Side-chain swaps in a minibinder against a Thalassotalea acyloxyacyl hydrolase

The target was acyloxyacyl hydrolase from Thalassotalea, or possibly one domain of it.

Target sequence: MGKFASLLLLLFSSTVTAMDFEVKLGGWSDHLKKNDTEAIIQEFIDPDFEYNENHKGYGVKWYFYEPAPKWQVNIELWKMKDSHEMDYNSIGIGVTRDFPLEDSFLDKISLSMPITYVDRSDILYSDTSAEFIRKDFIHFMPYLSFYKKGFHLDFTVLPHDTNTGFSITAFARVGYRF

Starting minibinder, 75 residues: GEVARAILVFFGMIAANASFPSRLNEYRKRKFLERGEKKYPPGVGISPDDDFDDEEFRQIIRDYISAQLFLISLL

Here is the predicted structure of the unmutated complex.
């Protein structure tokens, strides 16, 4: 029993040591183009409403498989306050492609391509009413990462063509890769 | 070079993410109106409430997946 448990701990420790791990913090957005959703919230819920753009998020990303050079498979968890200041929770699995840089301030750029399960707030509305609801869904959330040593910036753009019109939101966060 | 290609692919993926919600929203809106509902459904991503057996829904998803897989292949 002891030798079996010790072997399992050794195997687990070796696996963990061979894998890269990131912590992520912050989350800041800019609503570059708004649809009618903000106006609907102002009309039916809160006339002083403004989108939250400081998301105070945190999360982790774990790279656990390298199927080819510069390609990695990863899992990530992320939690923040969404644009309505309500909880945003997500779990994703995906692939990341690395693009090392030479003769540059940056060490590399990565393109990450996760499929993400999201639980967040949304708005349900009619011609006469609106209310915040909880919604969960799966979507594909590619993002770029810009590295200097372990420190990095993640950046993406989130277009939404919805019933209230077309919107574009930029999003960035910071992190460190051990 | 490689970095320019990665950035172009990234923005291609973003552009596909603009087109897919529009098509899915039109599908959902039509289904919602067929049921006589008076509230407008929100339309982001794939939801547990979607009809995964409906061929029209499945075709929208296949078209989106095909577009994103093509973009990945350019990397």
């Amino acid at each position: 029993m002891g030798k079996f448990a010790s072997l399992l701990l050794l195997l687990f420790s070796s696996t963990v040591t061979a894998m890269d791990f990131e912590v992520k913090l912050g989350g800041w957005s800019d609503h570059l183009k708004k649809n009618d959703t903000e106006a609907i919230i102002q009309e039916f819920i809160d006339p002083d409403f403004e989108y939250n753009e400081n998301h105070k998020g945190y999360g982790v990303k774990w790279y656990f498989y390298e199927p080819a050079p510069k390609w990695q498979v990863n899992i990530e968890l992320w939690k923040m306050k969404d644009s309505h200041e309500m909880d945003y929770n997500s779990i994703g699995i995906g692939v990341t492609r690395d693009f090392p840089l030479e003769d540059s301030f940056l060490d590399k750029i990565s393109l990450s391509m996760p499929i993400t399960y999201v639980d967040r707030s949304d708005i349900l509305y009619s011609d006469t009413s609106a209310e915040f609801i909880r919604k969960d869904f799966i979507h594909f959330m590619p993002y770029l990462s810009f590295y200097k040593k372990g420190f990095h910036l993640d950046f993406t753009v989130l277009p939404h063509d919805t019933n209230t019109g077309f919107s574009i939101t930029a999003f960035a966060r910071v992190g460190y890769r051990f | 070079g490689e970095v320019a290609r990665a950035i172009l692919v990234f923005f291609g993926m973003i552009a596909a993410n603009a087109s897919f919600p529009s098509r899915l929203n039109e599908y959902r809106k039509r289904k919602f109106l067929e049921r006589g509902e008076k509230k407008y459904p929100p339309g982001v991503g794939i939801s547990p409430d979607d009809d995964f057996d409906d061929e029209e829904f499945r075709q929208i998803i296949r078209d989106y997946i095909s577009a994103q897989l093509f973009l990945i292949s350019l990397l």

Every structure and binding effect described here was predicted by computation, not measured.

The first variant, E2Q, changed a glutamate in the binder's first helix that lay against the target's F99. It ranked about level with the starting design, which remained the parent. The glutamine only grazed F99 and R97, suggesting that the original contact contributed little.

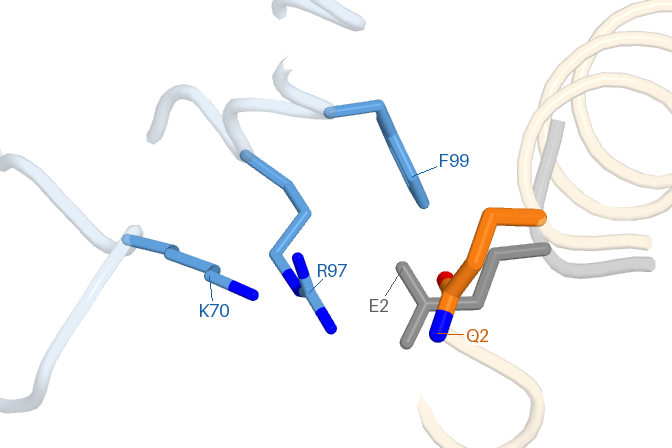
Close-up of E2Q near target K70, R97 and F99, with the old side chain in gray, the new one in orange and target residues in blue. Dashes in these pictures mark polar contacts in a single prediction; the text counts only contacts that most of the models share.

Next came K29L, P42E and V44F. In the first helix, K29 barely reached target N163; in the loop between the helices, P42 rested on target D122 and K135, and V44 on F137 and H160. This variant scored above the parent and replaced it. E42 hydrogen-bonded to target N35 and T37, while its backbone bonded to D122, I123 and N163. F44 extended its packing to R120 and D122, and L29 made no lasting contact. Proline lacks a backbone NH, so replacing it may have helped the loop pair with the target's strand despite the nearby negative charge of D122, although no swap was tested alone.

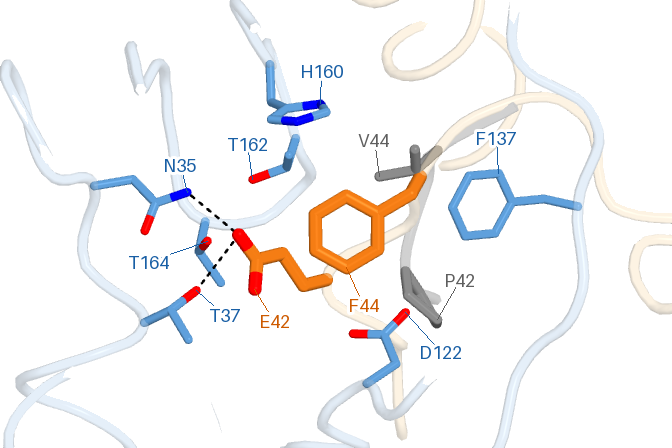
Close-up of P42E and V44F with target N35, T37, D122, F137, H160, T162 and T164.

N25S, E42P and Y64H altered that loop glutamate, a first-helix asparagine lying on target D161 and T162, and a second-helix tyrosine lying on target F140. The variant was expected to be a weaker binder than the parent. P42 touched only target K135, binder G43 lost its backbone bond to D122, and S25 and H64 barely reached the target. The lost loop hydrogen bonds were a plausible cause, though the other swaps may have contributed.

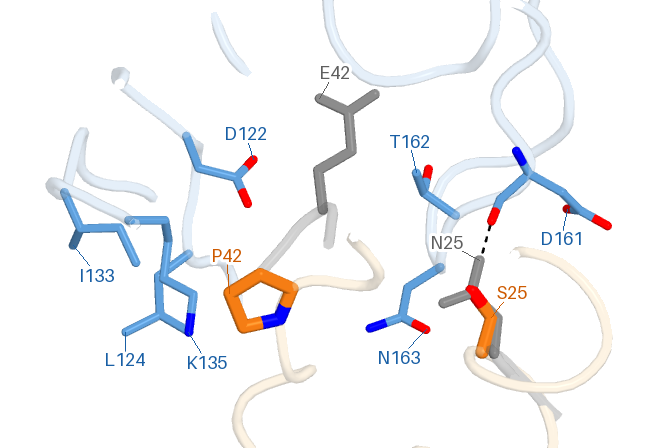
Close-up of E42P and N25S with target D122, K135, D161, T162 and N163.

Y64H appeared again with L33A and Q59E; of the old residues, only Y64 steadily touched the target, at F140. The ranking hardly moved, and the parent stayed. None of the new side chains held a contact, so the tyrosine's packing seemed dispensable and an unlikely explanation for the previous loss.

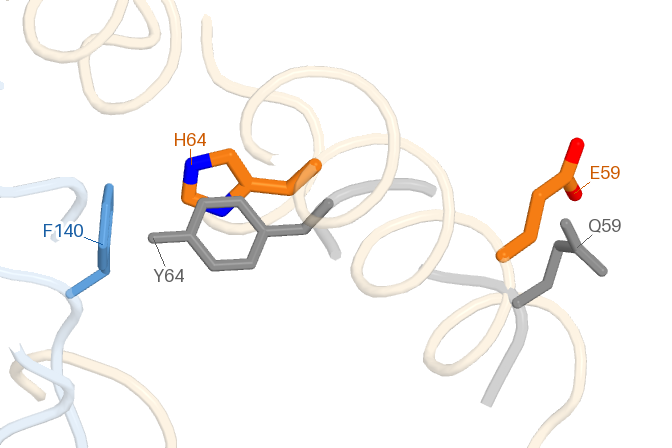
Close-up of Y64H and Q59E with target F140.

L75P replaced the binder's last residue, which packed against target W71, L111 and M113 and made a backbone hydrogen bond to R97. The swap was predicted to destabilize the complex greatly. Proline kept none of these contacts, and the binder shifted, losing distant contacts with target L124, D161 and T162. The leucine probably anchored this end by covering a hydrophobic patch that the short, rigid proline could not reach.

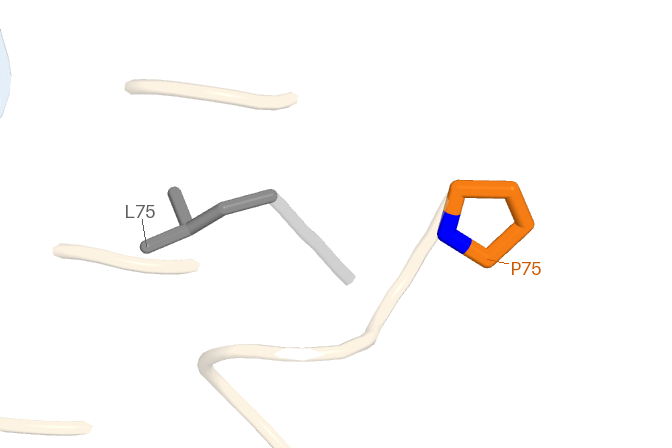
Close-up of L75P, with the parent superimposed on the variant.

K39R, G43D and L75E combined that terminal position with two in the loop. K39 had lain on target L124 and formed a salt bridge with E131, while G43 bonded through its backbone to D122. The variant ranked lower than the parent. R39 kept the lysine's contacts and added Y125, and D43 paired with K135 but sat near the like-charged D122. E75 gained a salt bridge to R97 while giving up L111 and M113. The new ion pairs apparently could not offset the lost hydrophobic packing, the added repulsion, or both.

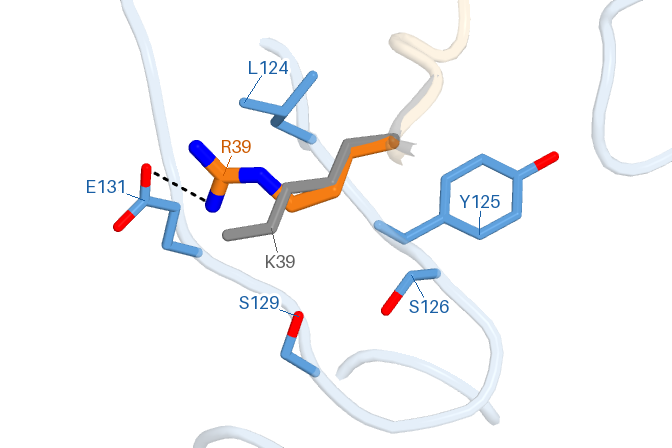
Close-up of K39R with target L124, Y125 and E131.

P21S changed a first-helix proline that just brushed target D161. It was predicted to stabilize the complex, and the variant became the parent. Serine hydrogen-bonded to the backbone of D161. Elsewhere, binder V3, F10 and P41 gained packing on target L101, F155 and L124, respectively, while backbone bonds to N163 disappeared. The gain probably came from the new hydrogen bond, from relieving the helix of a proline, or from both.

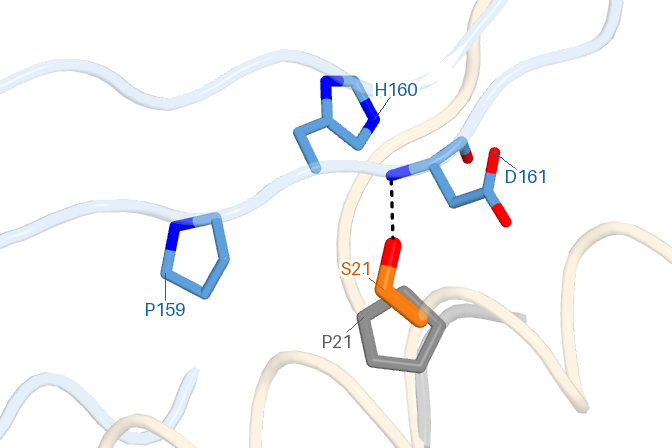
Close-up of P21S with target P159, H160 and D161.

E2F, S21H and F44W put aromatic rings in place of the glutamate on target F99, the serine bonded to D161, and the phenylalanine on R120, D122, F137 and H160. This variant scored far below the parent. F2 still lay on F99, but H21 merely packed against D161, W44 had no steady contact, and the binder moved. Extra bulk at 21 or 44 may have prevented the first helix and loop from seating together.

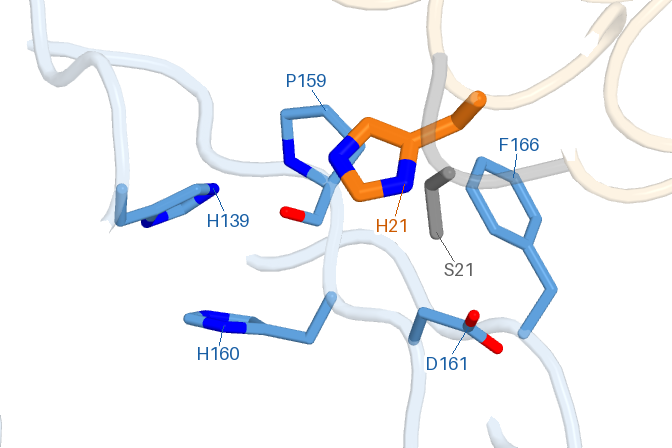
Close-up of S21H with target H139, P159, H160, D161 and F166.

The next variant carried F11Y, E42R and L75F. In the first helix, F11 barely met target V157; E42 held its bonds to N35 and T37, and L75 covered the patch around M113. A weaker binder was expected from this combination. Y11 made no lasting contact, and F75 lost M113 and the backbone bond to R97. R42 formed a salt bridge with D122, but lost the N35 and T37 bonds and approached the positive R120. Matching one target charge seemed insufficient to cover these losses.

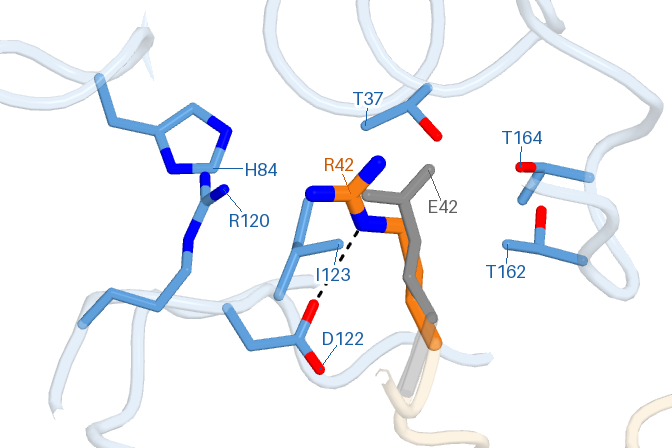
Close-up of E42R with target T37, R120, D122, I123 and T162.

S21Y, N25L and F44V replaced the serine bonded to target D161, the asparagine now bonded to the backbone of T162 and N163, and the phenylalanine spanning R120, D122, F137 and H160. Together they were predicted to destabilize the complex. Y21 packed on H160 and L25 on D161 through N163, both without hydrogen bonds, while V44 kept only F137 and H160. Nonpolar contact may have been a poor substitute for hydrogen bonding along this polar stretch of the target.

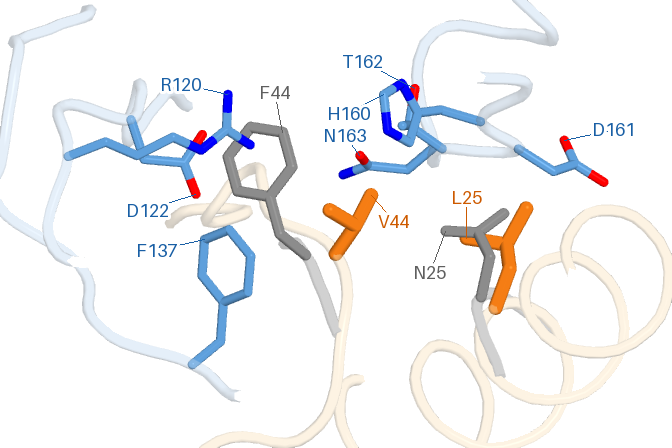
Close-up of F44V and N25L with target R120, D122, F137, H160, D161, T162 and N163.

E2R, F44N and I46V changed the glutamate on target F99, the same phenylalanine, and a loop isoleucine whose backbone paired with target I138. The variant scored about the same as the parent and was not kept. R2 sat near the like-charged R97, and V46 preserved the backbone pairing. N44 touched only F137 and H160, as valine had. An aromatic ring at 44 therefore seemed unnecessary, which pointed to positions 21 and 25 in the previous loss.

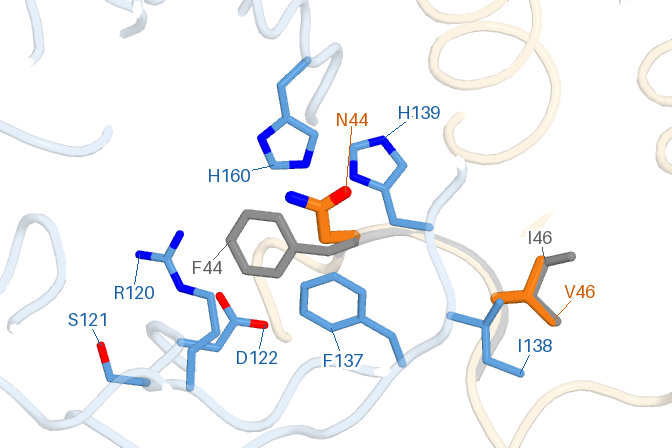
Close-up of F44N and I46V with target R120, D122, F137, I138 and H160.

L33A and Y64H returned alongside E42H. L33 had no steady partner, Y64 lay on target F140, and E42 bonded to N35 and T37. Predicted binding was essentially unchanged, and the parent stood. A33 stayed free and H64 grazed F140. H42 kept the backbone bonds and hydrogen-bonded to target T37, D122 and T164, suggesting that this position needed suitable hydrogen bonds more than a negative charge.

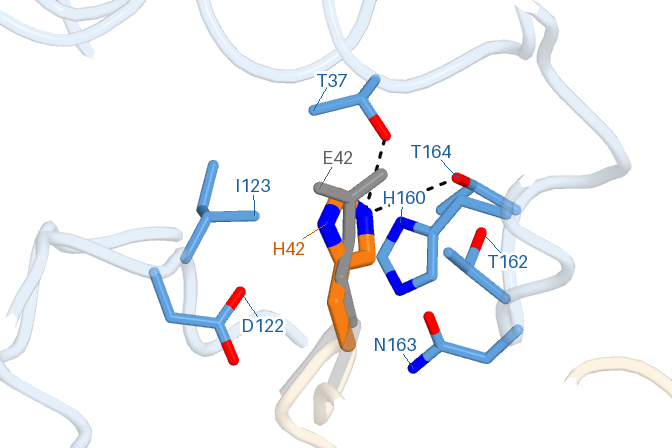
Close-up of E42H with target T37, D122, I123, T162 and T164.

M13I, N17W and G43N involved the middle of the first helix and the loop. M13 had packed on target M113, F140 and P142, N17 had bonded to the backbone of F140, and G43 had made backbone bonds to D122 and H160. The variant ranked far lower than the parent. No reliable binding pose emerged, so contacts could not explain the result. A branched residue at 13, a bulky ring at 17 or the loss of glycine's flexibility could each have disturbed the fit.

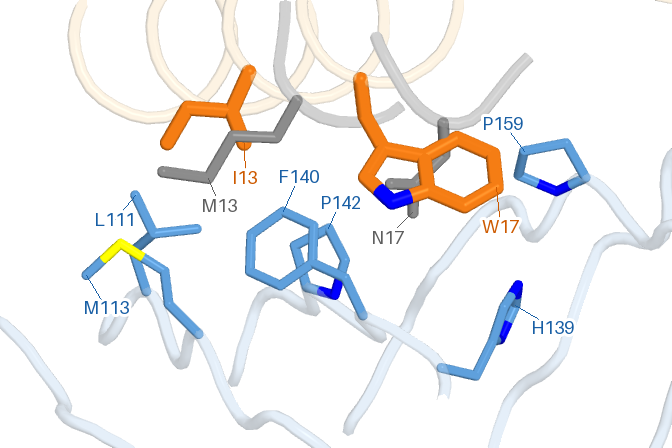
Close-up of M13I and N17W with target M113, H139, F140 and P142.

N25Q lengthened the amide side chain that lay on target D161 and T162 and bonded to the backbone of T162 and N163. It scored on a par with the parent, which was retained. Glutamine kept the packing but lost both bonds, so these appeared to matter little by themselves.

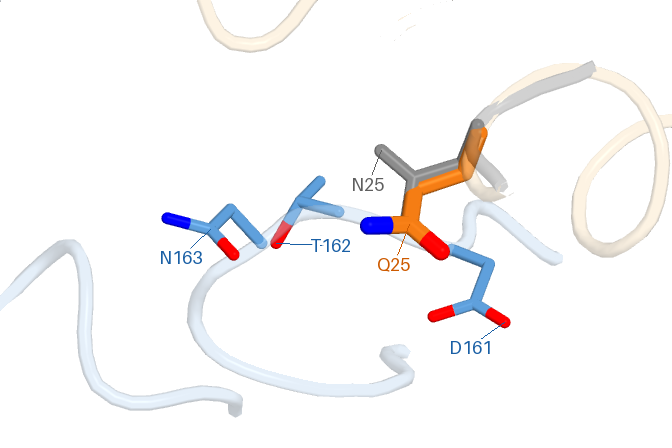
Close-up of N25Q with target D161, T162 and N163.

E2Y placed a tyrosine where the glutamate touched target F99. The variant ranked neither clearly higher nor lower and was not adopted. Y2 packed on F99 and P100 and hydrogen-bonded to K70, while binder V3 lost L101. Extra contacts at this probably exposed helix end seemed to bring little.

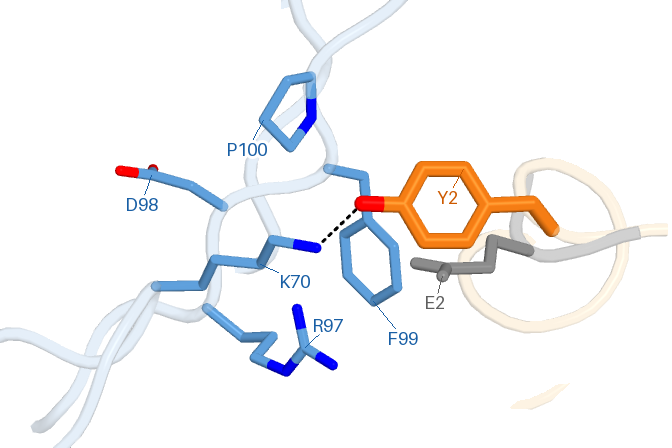
Close-up of E2Y with target K70, R97, F99 and P100.

The best design overall carried P21S, K29L, P42E and V44F. It scored far above the starting design, and its interface was predicted with confidence.

Final sequence: GEVARAILVFFGMIAANASFSSRLNEYRLRKFLERGEKKYPEGFGISPDDDFDDEEFRQIIRDYISAQLFLISLL

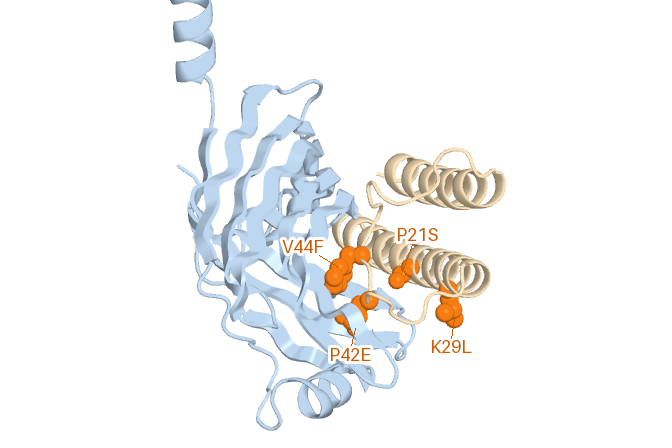
The final complex, with the target in pale blue, the binder in pale orange and side chains that differ from the start as orange spheres.

Against this target, the predictions favored a binder that covered the hydrophobic face of the strands and hydrogen-bonded to the polar residues beside it. Binder F10, M13, I14 and A18 supplied nonpolar packing from target L111 and M113 across to P159 and F166, with N17 bonded to the F140 backbone, though none was tested alone. The clearest preferences were for leucine at binder position 75, on target W71, L111 and M113, and a small hydrogen-bonding serine at 21, beside D161. In the loop, the predictions favored glutamate or histidine at 42, with its backbone free to pair with target D122 and I123, and glycine was the safest choice at 43.

Binder positions 2, 33, 59 and 64 tolerated change, as did 25 with glutamine, 44 with asparagine and 46 with valine. The predictions argued against proline at 21 or 75 and, less directly, at 42. On the evidence of combined swaps, they also disfavored large rings at 17 or 21, tryptophan at 44, and salt bridges gained at the expense of existing packing or hydrogen bonds.